Researcher: Which surface does this nanobody cover on its target, an ArsR family transcriptional regulator from Bacillales?

Target: MDNDIKQAIGIFKALGEENRMKITKILVTENNLCCTEISRELESIAGSTLSHHLKILTECGILSTYKDGTYKYYQVDHELLKRFAPFVLE

Starting nanobody: EVQLVESGGGLVQPGGSLRLSCTASGMVINNVDMGWYRQAPGNQRELAATISSLGSIKYADSVKGRFTISRDKNTVYLQMNSLKPEDTAVYYCHLNVVLKYRPNREYWGQGTQVTVSS

The predicted pose of the binder on its target:
């Protein structure tokens, strides 16, 4: 299987859910948010459900993380979105 | 952890050129402010050049027209032309992360020496 096609399938599966699309769009605009801050930007979502969605988005490569002190921050990979799902960037 | 790795310093004659680079690891530097500061012995650290998250560029007056800052992916560059002895300093890579709910987070490189001497 072509690695690009396999990667695209994972990305489409990840973005094919309403909350994960919302999370991705928030991070396109607000970048460098931790989990609690992402929760603050959403209208309503349970924290355990948010952690699940963040894991899925991170595993497929849409999000990357970095740690500063006790906080884990999330960033979108703009180049990945430009390549596979440019409509998310608007 | 976020790290900044600088390179490209050294000894050069007046009128010469050097290109500094700084590669960030541990985060993606899209949408962050980056720049170069310099510190000569006995002086305070001063701005040389910055490039904002939106691509806006600012230079110190003393380097305008001679230095060019640019960015490619996780690397920021400072092209230094027409170097003068007054440009002798330690050059520090700087990264400023603007945070919505917390004070901005700054990261600094360890510095690279630039010496302009005959």
């Amino acid at each position: 299987m072509d690695n690009d096609i396999k990667q695209a399938i994972g990305i489409f599966k990840a973005l094919g859910e309403e909350n994960r699309m919302k999370i991705t769009k928030i991070l396109v605009t607000e970048n460098n948010l931790c989990c609690t801050e992402i929760s603050r930007e959403l209208e309503s979502i349970a924290g355990s459900t948010l952690s699940h969605h963040l894991k899925i988005l991170t595993e497929c490569g849409i999000l990357s993380t970095y740690k500063d002190g006790t906080y884990k921050y999330y960033q979108v990979d703009h180049e990945l979105l430009k390549r596979f799902a440019p409509f998310v960037l608007e | 952890e976020v790290q900044l790795v600088e390179s490209g310093g050294g000894l050069v004659q007046p009128g010469g050129s050097l290109r500094l680079s700084c590669t960030a690891s541990g985060m993606v530097i899209n949408n962050v402010d980056m720049g170069w500061y310099r510190q000569a012995p006995g002086n305070q650290r001063e701005l040389a050049a910055t490039i904002s998250s939106l691509g806006s560029i600012k230079y110190a007056d003393s380097v305008k027209g001679r230095f060019t800052i640019s960015r490619d992916k996780n690397t920021v560059y400072l092209q230094m032309n027409s170097l003068k002895p007054e440009d002798t300093a330690v050059y520090y890579c700087h990264l400023n992360v603007v945070l919505k709910y917390r004070p901005n987070r700054e990261y600094w490189g360890q510095g690279t020496q630039v010496t302009v001497s005959s």

Modeller: A largely acidic one: strands bearing target Y66, D68, Y73 and Q75, a loop with E30 and N32, and a helix with E37 and E41. Numbering is sequential along each chain, not an antibody scheme. Every structure and outcome here is predicted, not measured. Each variant faces the reference, the best design so far.

Researcher: In CDR3, R102 forms a salt bridge with target E37 and rests on Y71; binder Y107 grazes target Y66 and D68. Is R102P with Y107M worth synthesizing for tighter binding?

Modeller: No, it is predicted to bind worse, with no reliable pose. Proline removes the charge and may distort the loop, though either swap could be responsible.

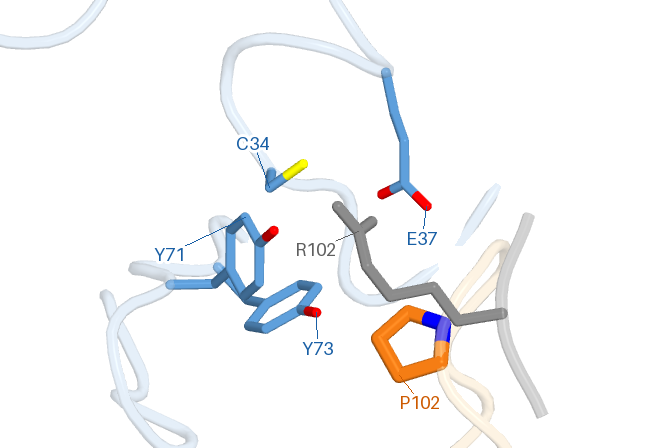
R102P near target E37 and Y71, with the old side chain gray, the new orange and target residues blue. Throughout, dashed lines are the polar contacts of just the one model drawn; the text counts only contacts that most of the models share.

Researcher: Binder L99 lies against target Y73, and binder K100 pairs with target E30 and E41. Is binding gained or reduced with L99Y and K100E?

Modeller: Reduced, in the prediction, and the placement is uncertain. Those glutamates probably repel another glutamate; tyrosine's own effect is unknown.

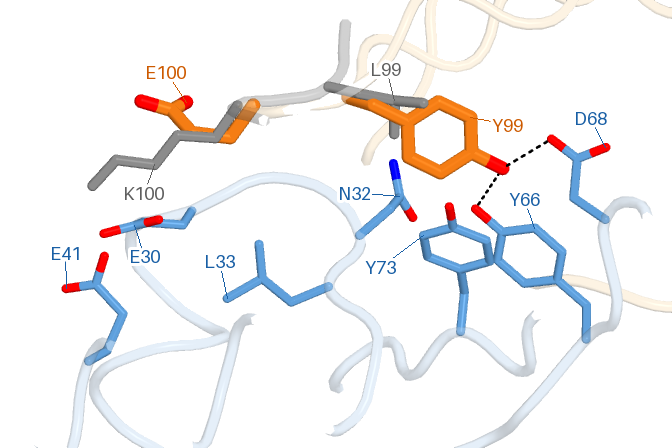
L99Y and K100E near target E30, E41 and Y73.

Researcher: In CDR1, M27 touches target Y66 and Q75, and binder V28 hydrogen-bonds to that glutamine through backbone. What's the outcome of M27Y with V28Q?

Modeller: A predicted reduction, without a settled pose. The larger side chains may fit poorly against the strands.

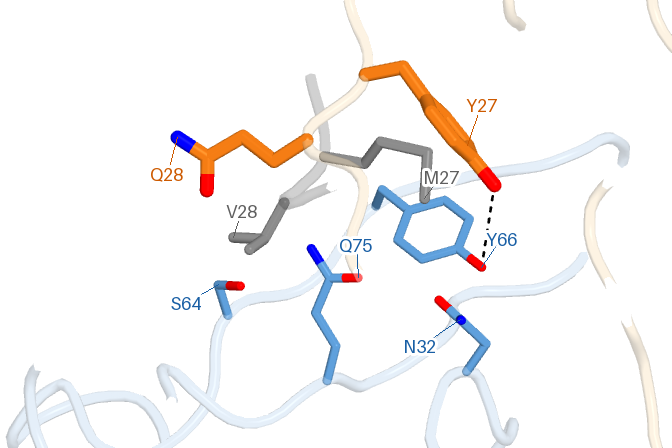
M27Y and V28Q near target S64, Y66 and Q75.

Researcher: Binder V32 just brushes target N32. Quick check on V32T: gain, loss or wash?

Modeller: A predicted loss, with no dependable pose. So faint a contact doesn't explain it.

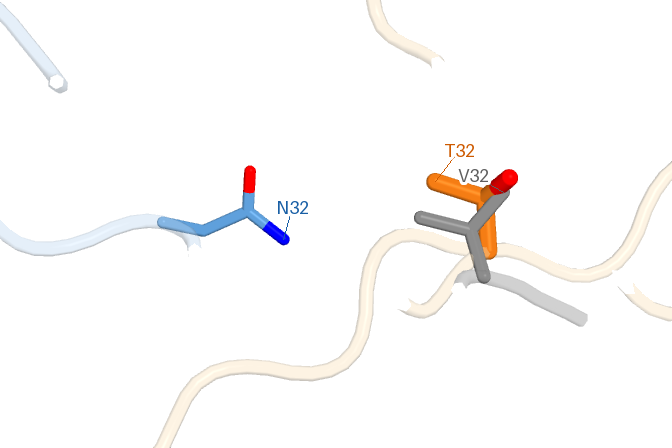
V32T beside target N32.

Researcher: Binder Y101 lies on target E37 and R40 and hydrogen-bonds to E41; binder R105 salt-bridges target D68. Is Y101L with R105H worth making?

Modeller: No, expect weaker binding; no convincing pose emerges. Leucine lacks the hydroxyl and histidine is mostly neutral, so both polar links may suffer.

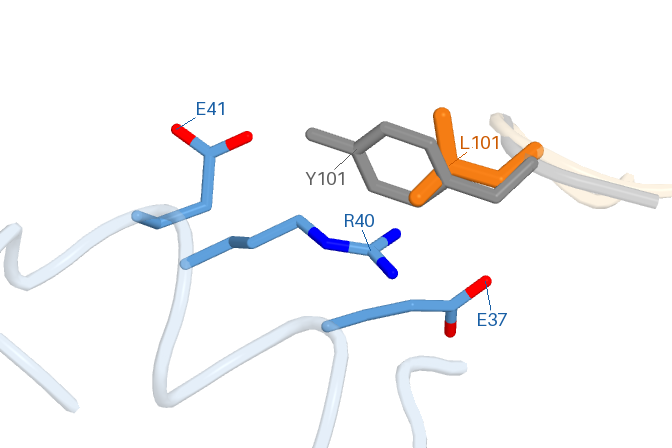
Y101L near target E37, R40 and E41.

Researcher: Binder L99 touches target Y73, and binder R102 meets target E37 and Y71. Is binding gained or reduced with L99R and R102K?

Modeller: Gained, as modelled, making this the reference. R99 salt-bridges target D68, K102 keeps its predecessor's partners, and both hydrogen-bond to target Y73. Binder N31 gains hydrogen bonds to target V76 and H78, while binder M27 leaves target Q75. Extra positive charge plausibly suits this acidic patch, though neither swap is isolated.

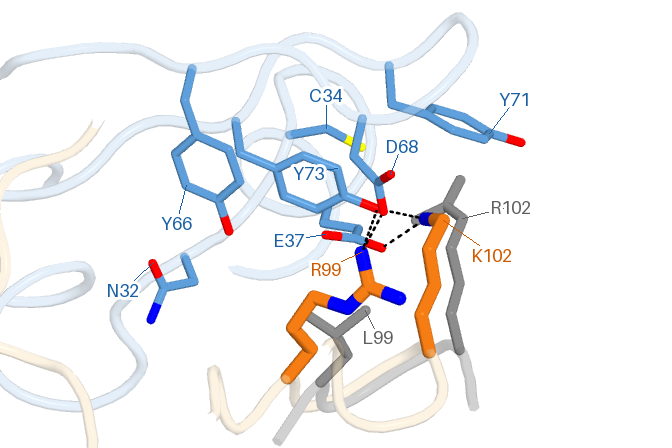
L99R and R102K among target E37, D68, Y71 and Y73.

Researcher: Binder V97 sits against target N32. What's the outcome of V97A?

Modeller: No meaningful predicted shift, so valine stays. Alanine only skims target N32 and Y66, perhaps offset by binder N30 reaching target D77 and E79.

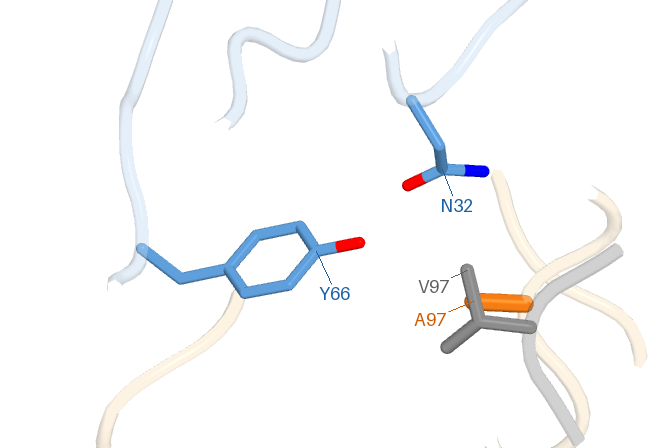
V97A near target N32 and Y66.

Researcher: Binder R105 pairs with target D68. R105H alone: gain, loss or wash?

Modeller: A computed loss. A hydrogen bond replaces the salt bridge and packing, suggesting that the aspartate prefers a long, charged partner.

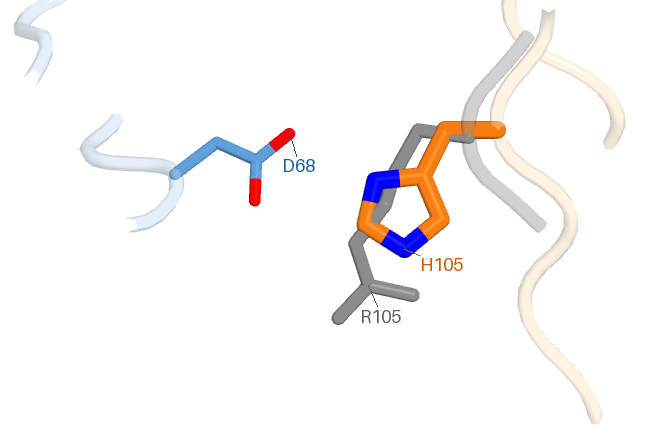
R105H beside target D68.

Researcher: Binder Y101 contacts target L33, E37, R40 and E41; binder Y107 skims target Y66 and D68. Is Y101A with Y107S worth synthesizing?

Modeller: No, predicted binding is far worse, with no trustworthy pose. Losing the Y101 ring from the helix seems the likelier cause, but both aromatics go together.

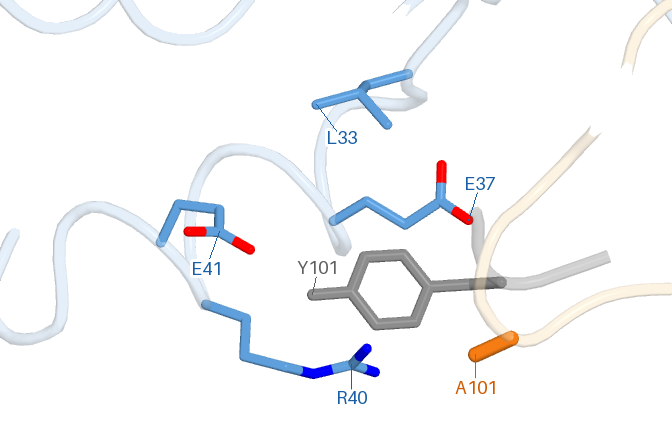
Y101A near target L33, E37, R40 and E41.

Researcher: Binder R99 bonds with target D68 and Y73. Is binding gained or reduced with R99I?

Modeller: Greatly reduced in the prediction, and the pose is unresolved. Isoleucine can make neither the salt bridge nor the hydrogen bond, which suggests arginine is an anchor.

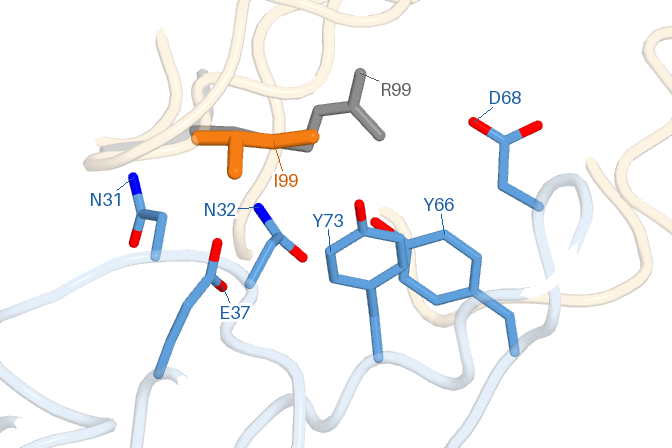
R99I near target D68 and Y73.

Researcher: Binder N30 hardly reaches target V76 through E79; binder K102 engages target E37, Y71 and Y73. What's the outcome of N30K with K102I?

Modeller: A large predicted reduction, without a clear placement. Removing the amine at 102 may be the cost, though N30K could contribute.

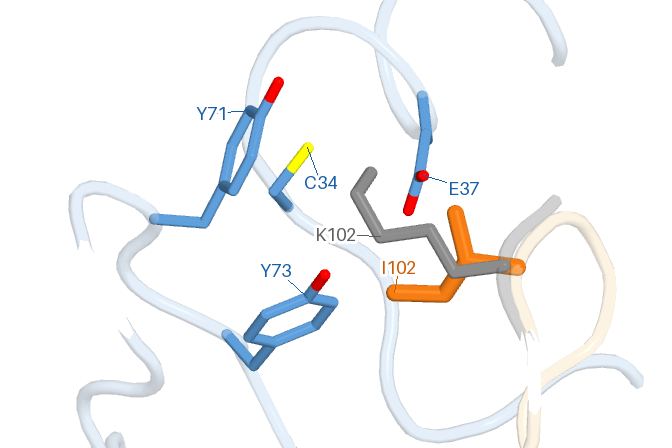
K102I laid onto the earlier design's pose, near target E37, Y71 and Y73.

Researcher: Binder N30 has only those faint contacts, and binder M34 no steady ones. N30R with M34S: gain, loss or wash?

Modeller: A predicted gain, and both enter the reference. R30 salt-bridges target D77 and lies against E79. That may outweigh binder N31 losing target N31 and V76 contacts, and binder K100 its salt bridge to target E30. S34 still has no steady contact, so its share is unclear.

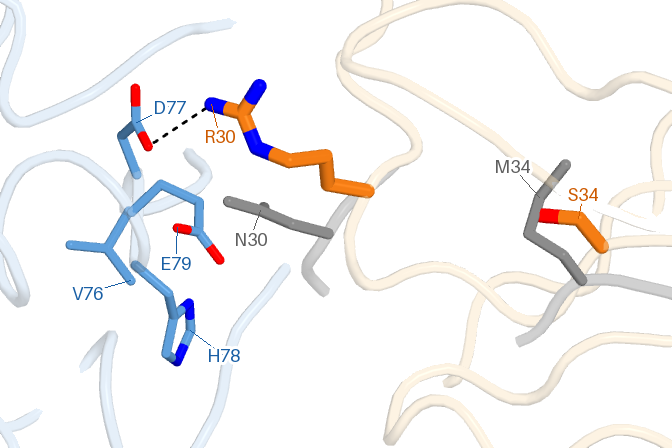
N30R and M34S, with target D77 and E79.

Researcher: Binder V97 still rests on target N32. Is V97A worth making in this reference?

Modeller: Yes, predicted binding is far better, and it is carried forward. Alanine nestles against target N32 and Y66. Binder N31 gains hydrogen bonds to target N31 and S64 and contact with Q75, while binder V2 loses target Y66 and binder V28 its backbone bond. The smaller residue may let the loops resettle. Since the same swap is neutral earlier, its benefit apparently depends on N30R, M34S or both.

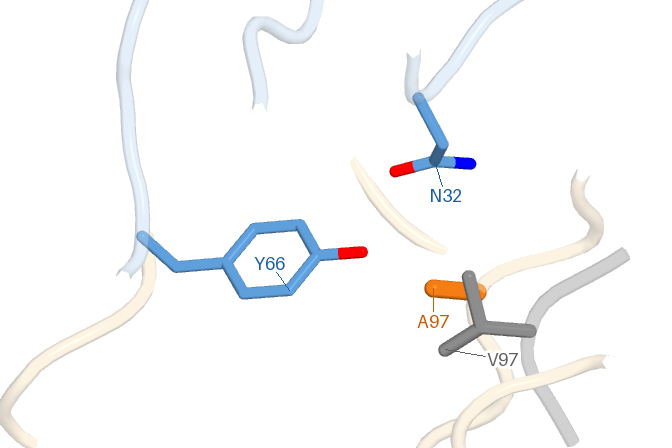
V97A beside target N32 and Y66.

Researcher: Binder N31 now meets target N31, S64 and Q75 through D77, while binder Y101 covers the E37 helix. Is binding gained or reduced with N31R and Y101Q?

Modeller: Sharply reduced, as computed, with no credible pose. Arginine may crowd a snug site, and glutamine gives up aromatic packing; either might suffice.

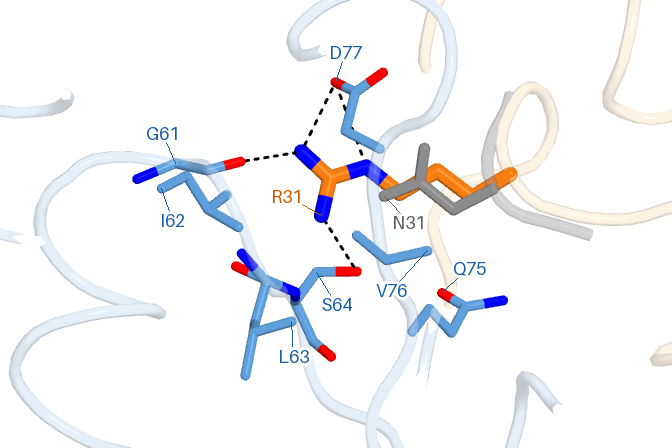
N31R near target S64, Q75, V76 and D77.

Researcher: Binder M27 and V28 lean on target Y66 and S64, respectively. What's the outcome of M27L with V28H?

Modeller: A large predicted reduction. Both contacts persist, histidine adds hydrogen bonds to target S64 and Q75, and binder N31 loses target V76. These contacts don't explain so large a drop.

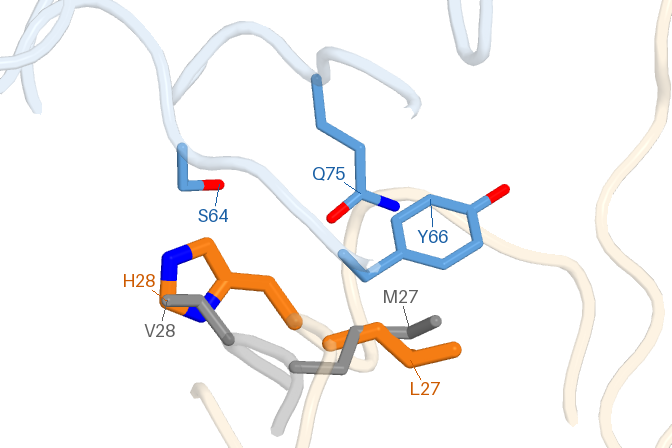
M27L and V28H near target S64, Y66 and Q75.

Researcher: Binder Y101 spans target L33, E37, R40 and E41. Y101H alone: gain, loss or wash?

Modeller: A modelled loss. Histidine merely grazes target E30, and binder R99 trades its bonds to target D68 and Y73 for ones to N32 and E37. Tyrosine probably helps position the whole loop.

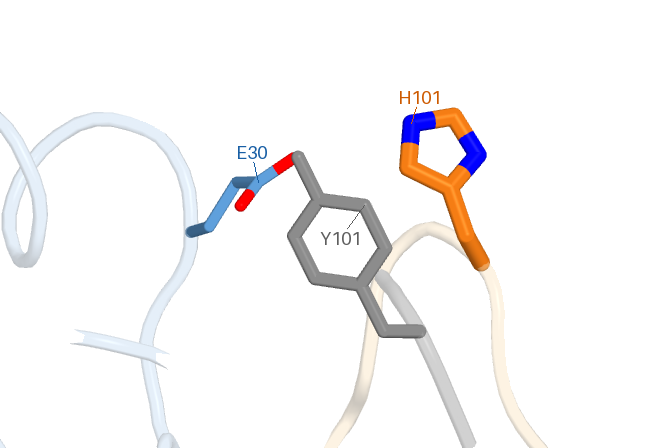
Y101H near target E30, with the old binder laid onto the new pose.

Researcher: Binder V32 brushes target Q75, and binder R105 pairs with target D68. Is V32L with R105K worth synthesizing?

Modeller: No, it is expected to bind worse. Leucine settles against target Q75 and lysine keeps the salt bridge, but binder R99 loses its hydrogen bond to target Y73. Either swap may nudge CDR3.

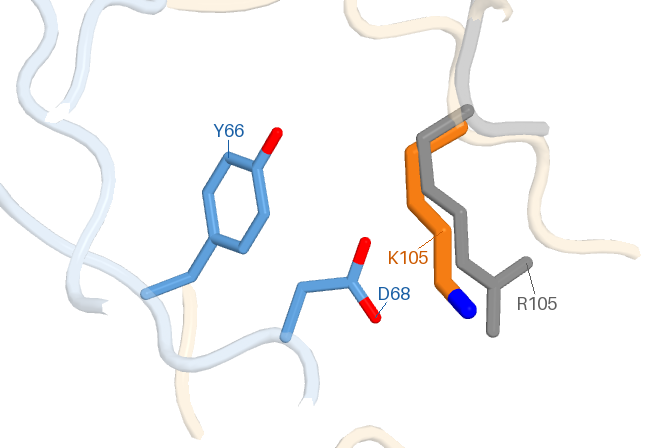
R105K near target Y66 and D68.

Researcher: Which design is best overall?

Modeller: The one carrying N30R, M34S, V97A, L99R and R102K, predicted to bind far better than the start, with a confidently modelled interface.

Final nanobody: EVQLVESGGGLVQPGGSLRLSCTASGMVIRNVDSGWYRQAPGNQRELAATISSLGSIKYADSVKGRFTISRDKNTVYLQMNSLKPEDTAVYYCHLNAVRKYKPNREYWGQGTQVTVSS

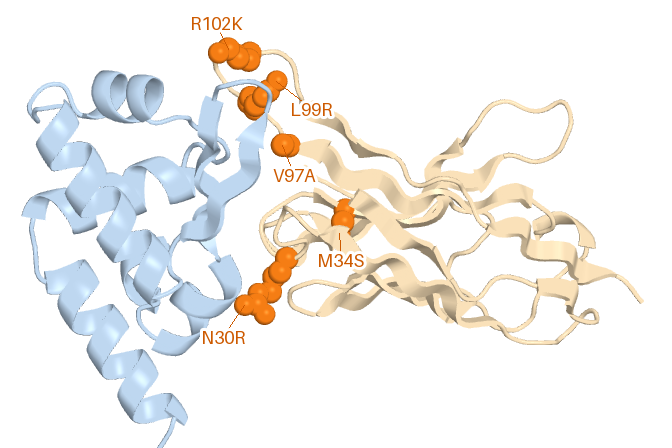
The final complex, with the target pale blue, the binder pale orange and side chains changed from the start as orange spheres.

Researcher: What does this target want from a binder?

Modeller: The predictions favor positive side chains facing its acids: binder R30 at target D77 and E79, binder R99 and R105 at target D68, and binder K100 at target E41. They also favor a tyrosine at binder 101 against the helix, and lysine at 102, which ends up against target Y71 and Y73. Compact residues suit binder 31, where asparagine hydrogen-bonds, and 97, where alanine helps once R30 and S34 are present.

They disfavor removing or reversing CDR3's positive charges, replacing binder Y101, and the swaps tried at binder 27, 28 and 32, although much of that evidence comes from paired swaps.